The starting design was a 94-residue helical minibinder, modeled against the small ribosomal subunit protein eS17.

Target sequence: MGNIRTSFVKRTSKELIEIHQGVFTTDFDENKKLVAEKSTVSTKHLRNKIAGYVTRLVRQQQAEM

Starting binder sequence: LSRKEKEAMIRKMYEDVAAKARKRIAKTSLTDEKAVDAAVDAIMDDISAVTRLARRLGLSSETISRLKKEALKVLSDFYENYLKVKAALEAASQ

Structure prediction before any mutation:
């Protein structure tokens, strides 16, 4: 149960998905690599939280279709 | 406006957001979690407003990502520094 409620993780994740439409997937390990490439965040722990939230959002979006 | 003129305008706007963010960060206490969250929200709001305009002007995702990079780096460095201070304070407390 990471610190996913933080405004930074949530806002950064949504920004990444909005800018890079169709790039992120439902695969956490793939998204970790993409977050490292596409974001300015250098801290591994923070990138992992972002990747987790991104993965959750993508899975949610696909389930709603 | 030409594509070059639109890009130059958006580049300047992101640069101004970064400068404003640096001034806000300088005034933000890293021990005040609510103030840090408010600063994050304010900086992200400014970045998002420029991004929405850039998309409305038809700039590509790649161009927008490149132009916003400095402003996002200012924000992420700020938040990463906050987390270091928070961890240090938690380690020092009983």
């Amino acid at each position: 149960m990471g610190n996913i409620r933080t405004s930074f993780v949530k806002r950064t994740s949504k920004e990444l998905i909005e800018i890079h439409q169709g790039v992120f997937t439902t695969d956490f390990d793939e998204n970790k690599k993409l977050v490292a490439e596409k974001s300015t965040v250098s801290t591994k722990h923070l990138r992992n939280k972002i990747a987790g939230y991104v993965t959750r959002l993508v899975r949610q979006q696909q389930a709603e279709m | 406006l030409s594509r070059k003129e639109k890009e130059a305008m958006i580049r300047k706007m992101y640069e101004d957001v970064a400068a404003k963010a640096r001034k806000r960060i300088a005034k933000t206490s890293l021990t005040d979690e609510k103030a840090v969250d408010a600063a994050v929200d304010a900086i992200m709001d400014d970045i998002s407003a420029v991004t929405r305009l850039a998309r409305r002007l038809g700039l590509s995702s790649e161009t927008i990502s490149r132009l916003k990079k400095e402003a996002l780096k200012v924000l992420s460095d700020f938040y990463e520094n906050y987390l270091k201070v928070k961890a240090a304070l938690e380690a020092a407390s009983q």

Every structure and outcome we will look at was computed, and none was tested by experiment.

The binder lay against the target with its second and third helices. From helix 2, D41 and D45 formed salt bridges with target R11, and D41 also hydrogen-bonded to target S7. Binder V40, L75 and Y79 gathered around target F8, while Y79 and L83 covered target L46. Along helix 3, S61 met target I19, K68 paired with target E15, and S76 and E80 hydrogen-bonded to the target loop running from T40 to T43.

Each variant was made by mutating the best binder so far, which we will call the reference, and was compared with it.

## A18V and K69H

Binder A18, in helix 1, had no steady contact with the target, and K69, in helix 3, only grazed target T40. When binding was examined for the A18V and K69H variant, the prediction was a gain over the starting design.

V18 still made no steady contact, but H69 packed against target T40. A compact ring may rest on threonine better than a flexible lysine does, although valine could also have helped within the binder. Both mutations were carried forward in the new reference.

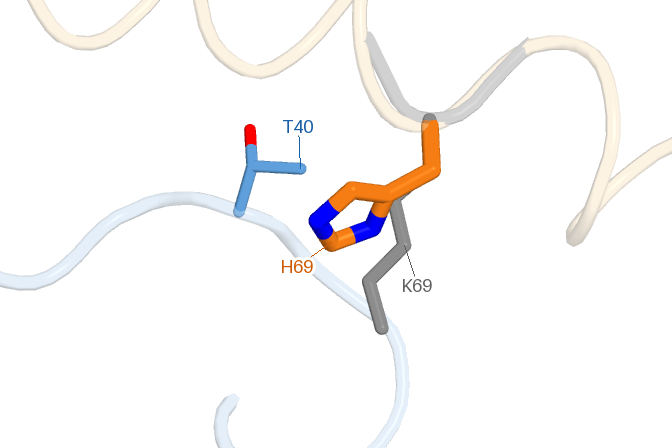
K69H beside target T40, with the old side chain in gray, the new one in orange and target residues in blue. Dashes in these pictures mark polar contacts in a single prediction; the discussion ignores those that don't recur across predictions.

## R22E and D41E

Binder R22, in helix 1, made no steady target contact, whereas D41 bonded to target S7 and R11. The R22E and D41E variant, set against the reference, was predicted to be a roughly equivalent binder.

E41 kept both bonds and added packing against the same residues, while E22 stayed out of the interface. Either acid seemed able to serve at position 41. The reference stayed as it was.

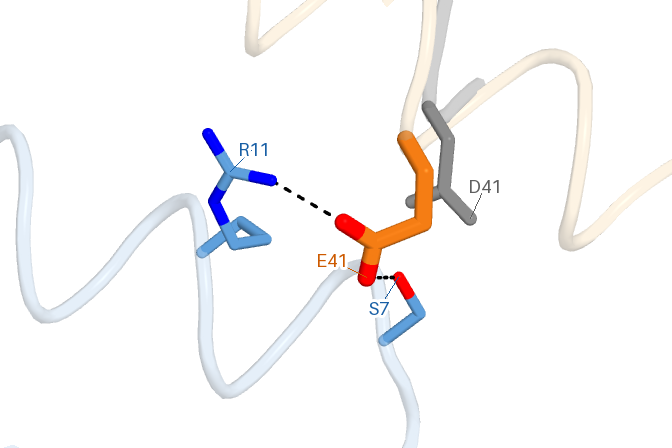
D41E with target S7 and R11.

## S65F and Y79V

In helix 3, S65 brushed target I19 and H20, and Y79 lay against target F8 and L46. When S65F and Y79V were modeled, the complex was destabilized.

F65 reached target K38. V79 kept target F8 but lost L46, and binder V40 left F8 as new contacts formed around target I4. Valine was probably too short to span the hydrophobic patch, though the bulky F65 may have shared the responsibility. Neither was kept.

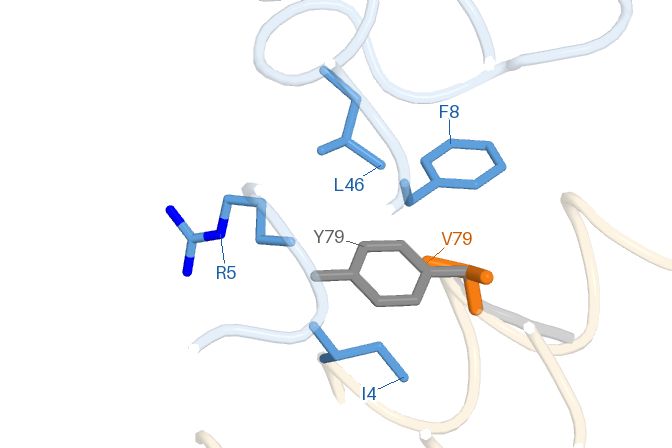
Y79V among target I4, R5, F8 and L46.

## S29D

Binder S29 sat in a loop, with no steady target contact. With S29D in place, the design was expected to bind about as well as the reference.

The aspartate made no steady contact either, so its charge presumably had little to act on. The mutation was not retained.

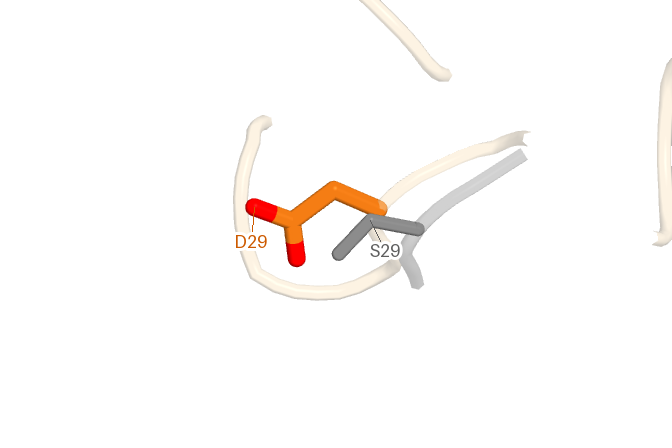
S29D, with no target residue near enough to be drawn.

## L72Q and S76T

Binder L72 packed on target T40 and made a backbone hydrogen bond to it. S76, a turn further along helix 3, nestled against target F8, T40 and V41 and hydrogen-bonded to T40. Relative to the reference, L72Q with S76T seemed to leave predicted complex formation about the same.

Q72 kept the packing without the backbone bond, and T76 reproduced the serine's contacts, probably because it is also small and carries a hydroxyl. The reference was unchanged.

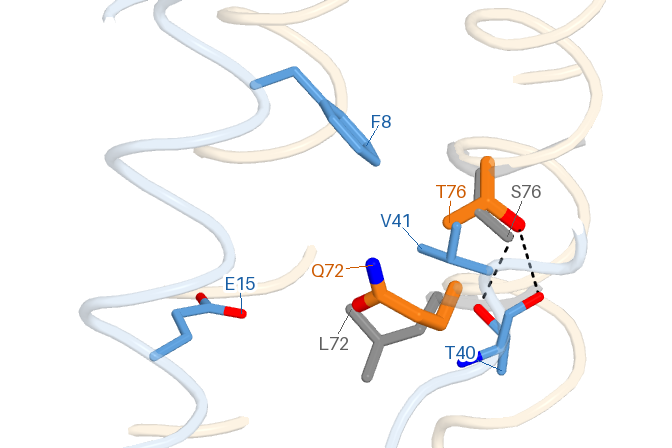
S76T and L72Q with target F8, E15, T40 and V41.

## L72I and E80G

Here L72, which lay on target T40, changed together with E80, the helix 3 residue that hydrogen-bonded to target S42 and T43. For L72I with E80G, the predicted result was a large loss in binding.

The model could not place the binder with confidence, so there were no new contacts to read. Glycine removes the carboxylate and tends to weaken helices, which was a plausible cause, but the isoleucine's share could not be separated. Both were discarded.

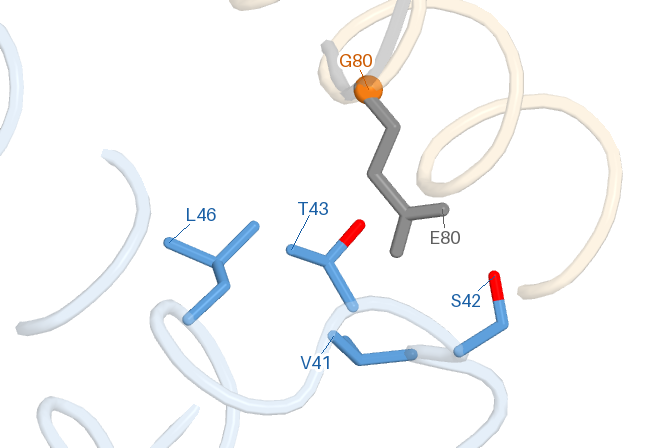
E80G near target V41, S42, T43 and L46, with the variant laid onto the reference pose.

## E33D and H69N

Binder E33, in helix 2, had no steady target contact, and H69 rested on target T40. The E33D and H69N variant was predicted to be a weaker binder than the reference.

N69 still packed on target T40 and made a backbone hydrogen bond to it, but binder L72 lost its own bond to T40 and K73 lost its packing there. That rearrangement may have been costly, as may aspartate's poorer fit in a helix. The pair was dropped.

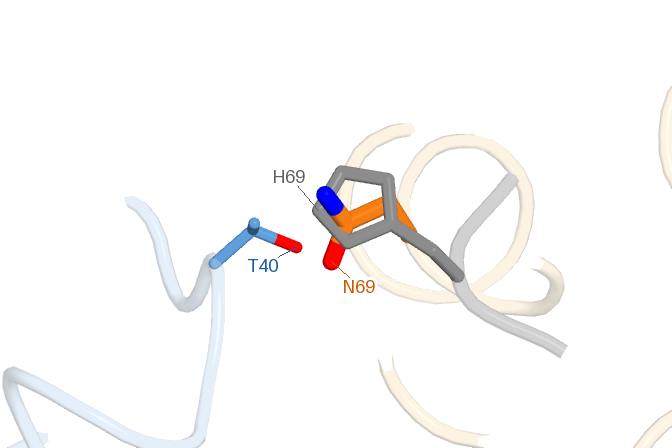
H69N beside target T40.

## E80R

This mutation changed only binder E80, the partner of target S42 and T43. When E80R was modeled, the complex was severely destabilized.

No reliable binding arrangement emerged. Glutamate accepts hydrogen bonds from hydroxyls and backbone amides, whereas the longer, positive arginine is a donor and probably could not satisfy this loop. The reference kept E80.

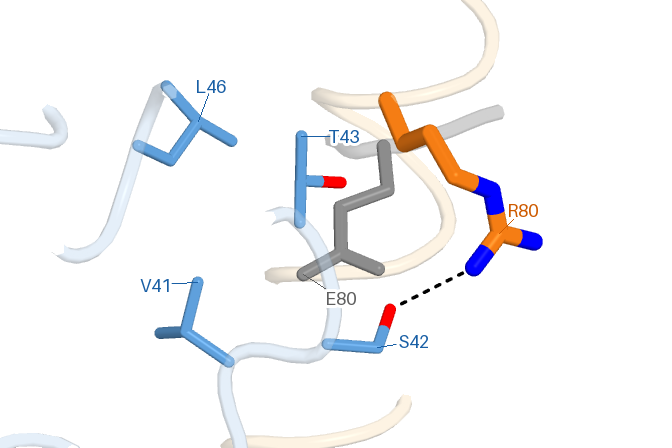
E80R with target V41, S42, T43 and L46.

## E33Q

Binder E33, which had no steady hold on the target, was next changed alone. With E33Q in place, the model suggested about the same binding as before.

Q33 also had no steady partner, so the charge here appeared dispensable. The mutation was not carried forward.

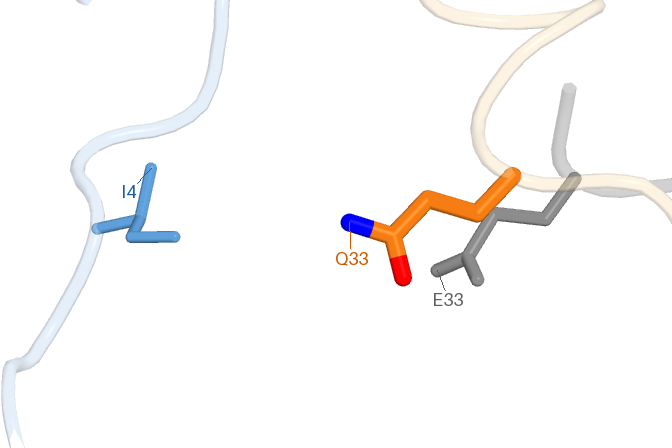
E33Q with target I4.

## L75K and E80D

In helix 3, L75 packed against target F8, and E80 held target S42 and T43. Relative to the reference, L75K with E80D was predicted to strongly disfavor complex formation.

The binder found no dependable position on the target. Lysine would put a charge beside an aromatic ring, and aspartate, although still acidic, might fall short of the loop. Either or both could explain the loss, and neither was kept.

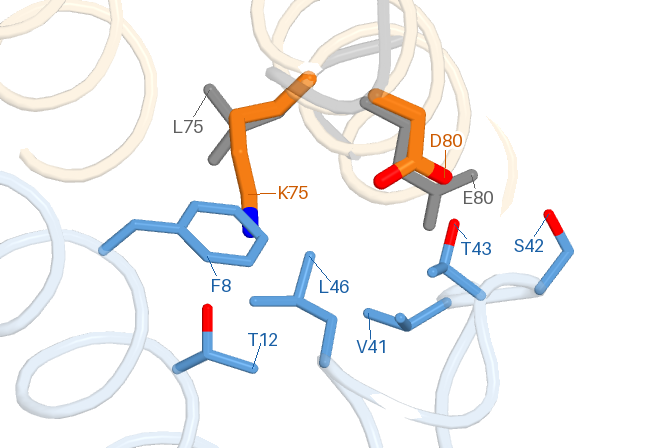
E80D and L75K near target F8, T12 and V41 to T43, with the variant laid onto the reference pose.

## E80Q

Binder E80, bonded to target S42 and T43, was now replaced by an amide of nearly the same shape. When binding was examined for E80Q, the prediction was a loss relative to the reference.

Q80 still hydrogen-bonded to both residues and packed on target T43 and L46, but its backbone partner was now T43 instead of S42. Elsewhere, binder T51 gained a hydrogen bond to target E15. Matching glutamate's length apparently preserved the pose, while a neutral amide probably held the loop less firmly. E80 stayed.

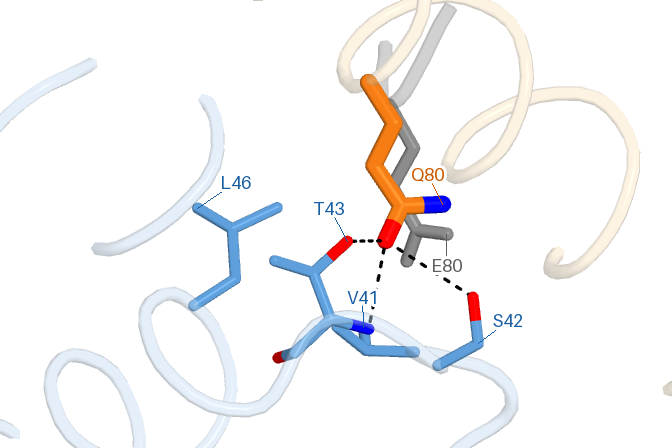
E80Q with target V41, S42, T43 and L46.

## S76L

Binder S76 fitted against target F8, T40 and V41, with hydrogen bonds to T40. The S76L variant, set against the reference, was a weaker binder in the prediction.

L76 packed on target F8, T12 and V41 but lost the bonds to T40. The binder shifted, and its D41 parted from target S7 and R11. Since threonine had been tolerated alongside L72Q, this site seemed to suit a small hydroxyl side chain better than a larger hydrophobic one. Serine was retained.

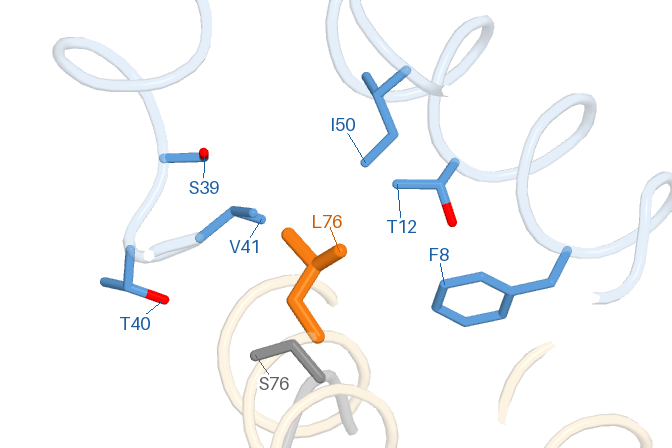
S76L among target F8, T12, S39, T40, V41 and I50.

## K73I

Binder K73, in helix 3, leaned on target T40. When K73I was modeled, the complex became less stable.

I73 packed on the same threonine, and the contacts did not explain the loss. The reference kept its lysine.

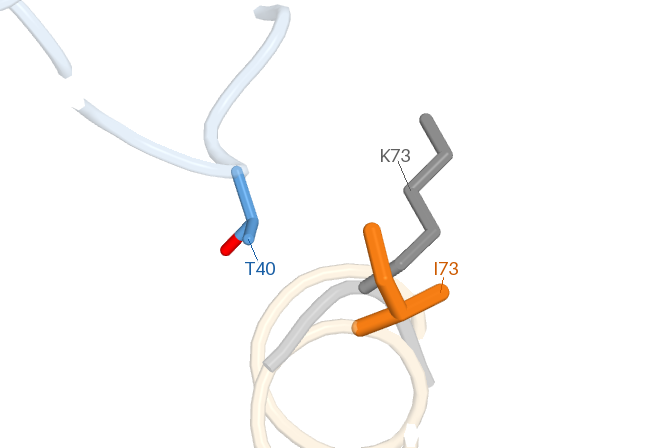
K73I beside target T40.

## E33M and D45E

In helix 2, E33 had no steady target partner, while D45 formed a salt bridge with target R11. With E33M and D45E in place, the design was expected to bind less well.

E45 kept the salt bridge and M33 made no steady contact, so the contacts offered no clear cause, and neither mutation could be singled out. Both were set aside.

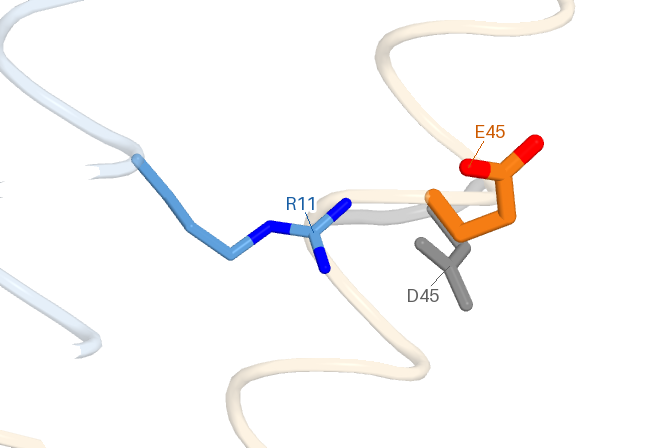
D45E with target R11.

## S65K and E80A

Binder S65 lightly touched target I19 and H20, and E80 bonded to target S42 and T43. Relative to the reference, S65K with E80A appeared in the model to disfavor complex formation heavily.

The pose moved. K65 had no steady contact, A80 only skimmed target L46, and binder L72 and K73 lost interactions with target T40. Losing the hydrogen bonds at position 80 was the likelier cause, given the other substitutions there, though K65 was never tried alone. The reference stood.

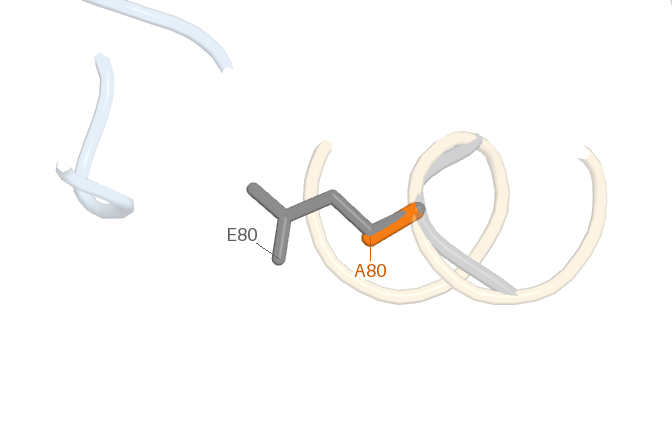
E80A, with the reference binder laid onto the new pose and no target residue near enough to be drawn.

## K68S

Binder K68, in helix 3, formed a salt bridge with target E15. When binding was examined for K68S, the prediction was a large gain over the reference.

S68 gave up the salt bridge and only brushed target I19. In helix 2, however, T51 now packed against and hydrogen-bonded to target E15, and R55 bonded to the backbone of target I19. The long lysine may have kept helix 2 from settling against this surface, so that its salt bridge cost more than it gave. This variant became the reference.

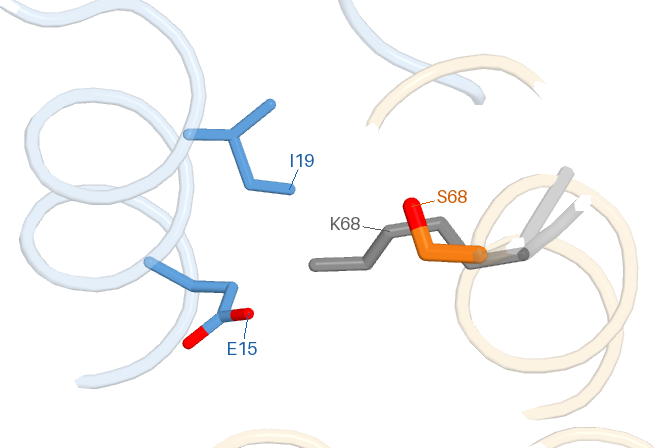
K68S with target E15 and I19.

## What this target wants

The best design overall carried A18V, K69H and K68S, and was predicted to bind far better than the start, with a confidently modeled interface.

Final binder sequence: LSRKEKEAMIRKMYEDVVAKARKRIAKTSLTDEKAVDAAVDAIMDDISAVTRLARRLGLSSETISRLSHEALKVLSDFYENYLKVKAALEAASQ

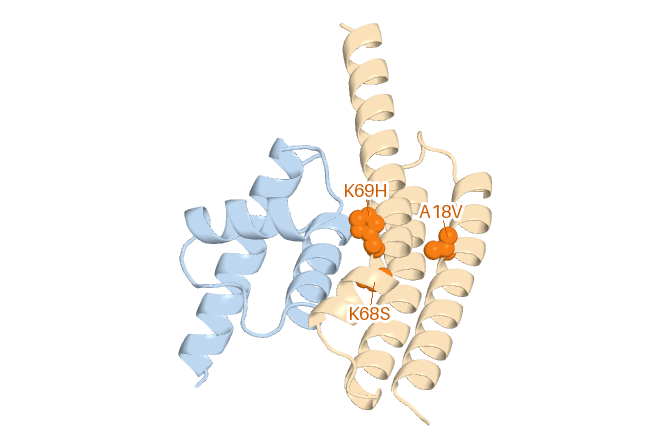
The whole final complex, with the target in pale blue, the binder in pale orange and the side chains that differ from the start as orange spheres.

The predictions favored, most clearly, a glutamate at binder position 80 to hydrogen-bond with target S42 and T43. Every variant that replaced it fared worse, and glutamine did the least harm. Next to it, they favored a small hydroxyl side chain at 76 for target T40, with H69 and K73 packed against that same threonine.

Target F8 and L46 were covered by binder V40, L75, Y79 and L83, and the modeled results leaned toward keeping this patch hydrophobic and well filled, although the mutations at 75 and 79 came only in pairs. Target R11 was met by acids at binder positions 41 and 45. At 68, the predictions favored a small serine, with helix 2 engaging target E15 through M44, I47, S48 and T51, and the backbone of target E18 and I19 through R55.

The computed results argued against removing or reversing the charge at 80, putting a bulky hydrophobe at 76 or isoleucine at 73, and keeping the lysine at 68 merely because it made a salt bridge.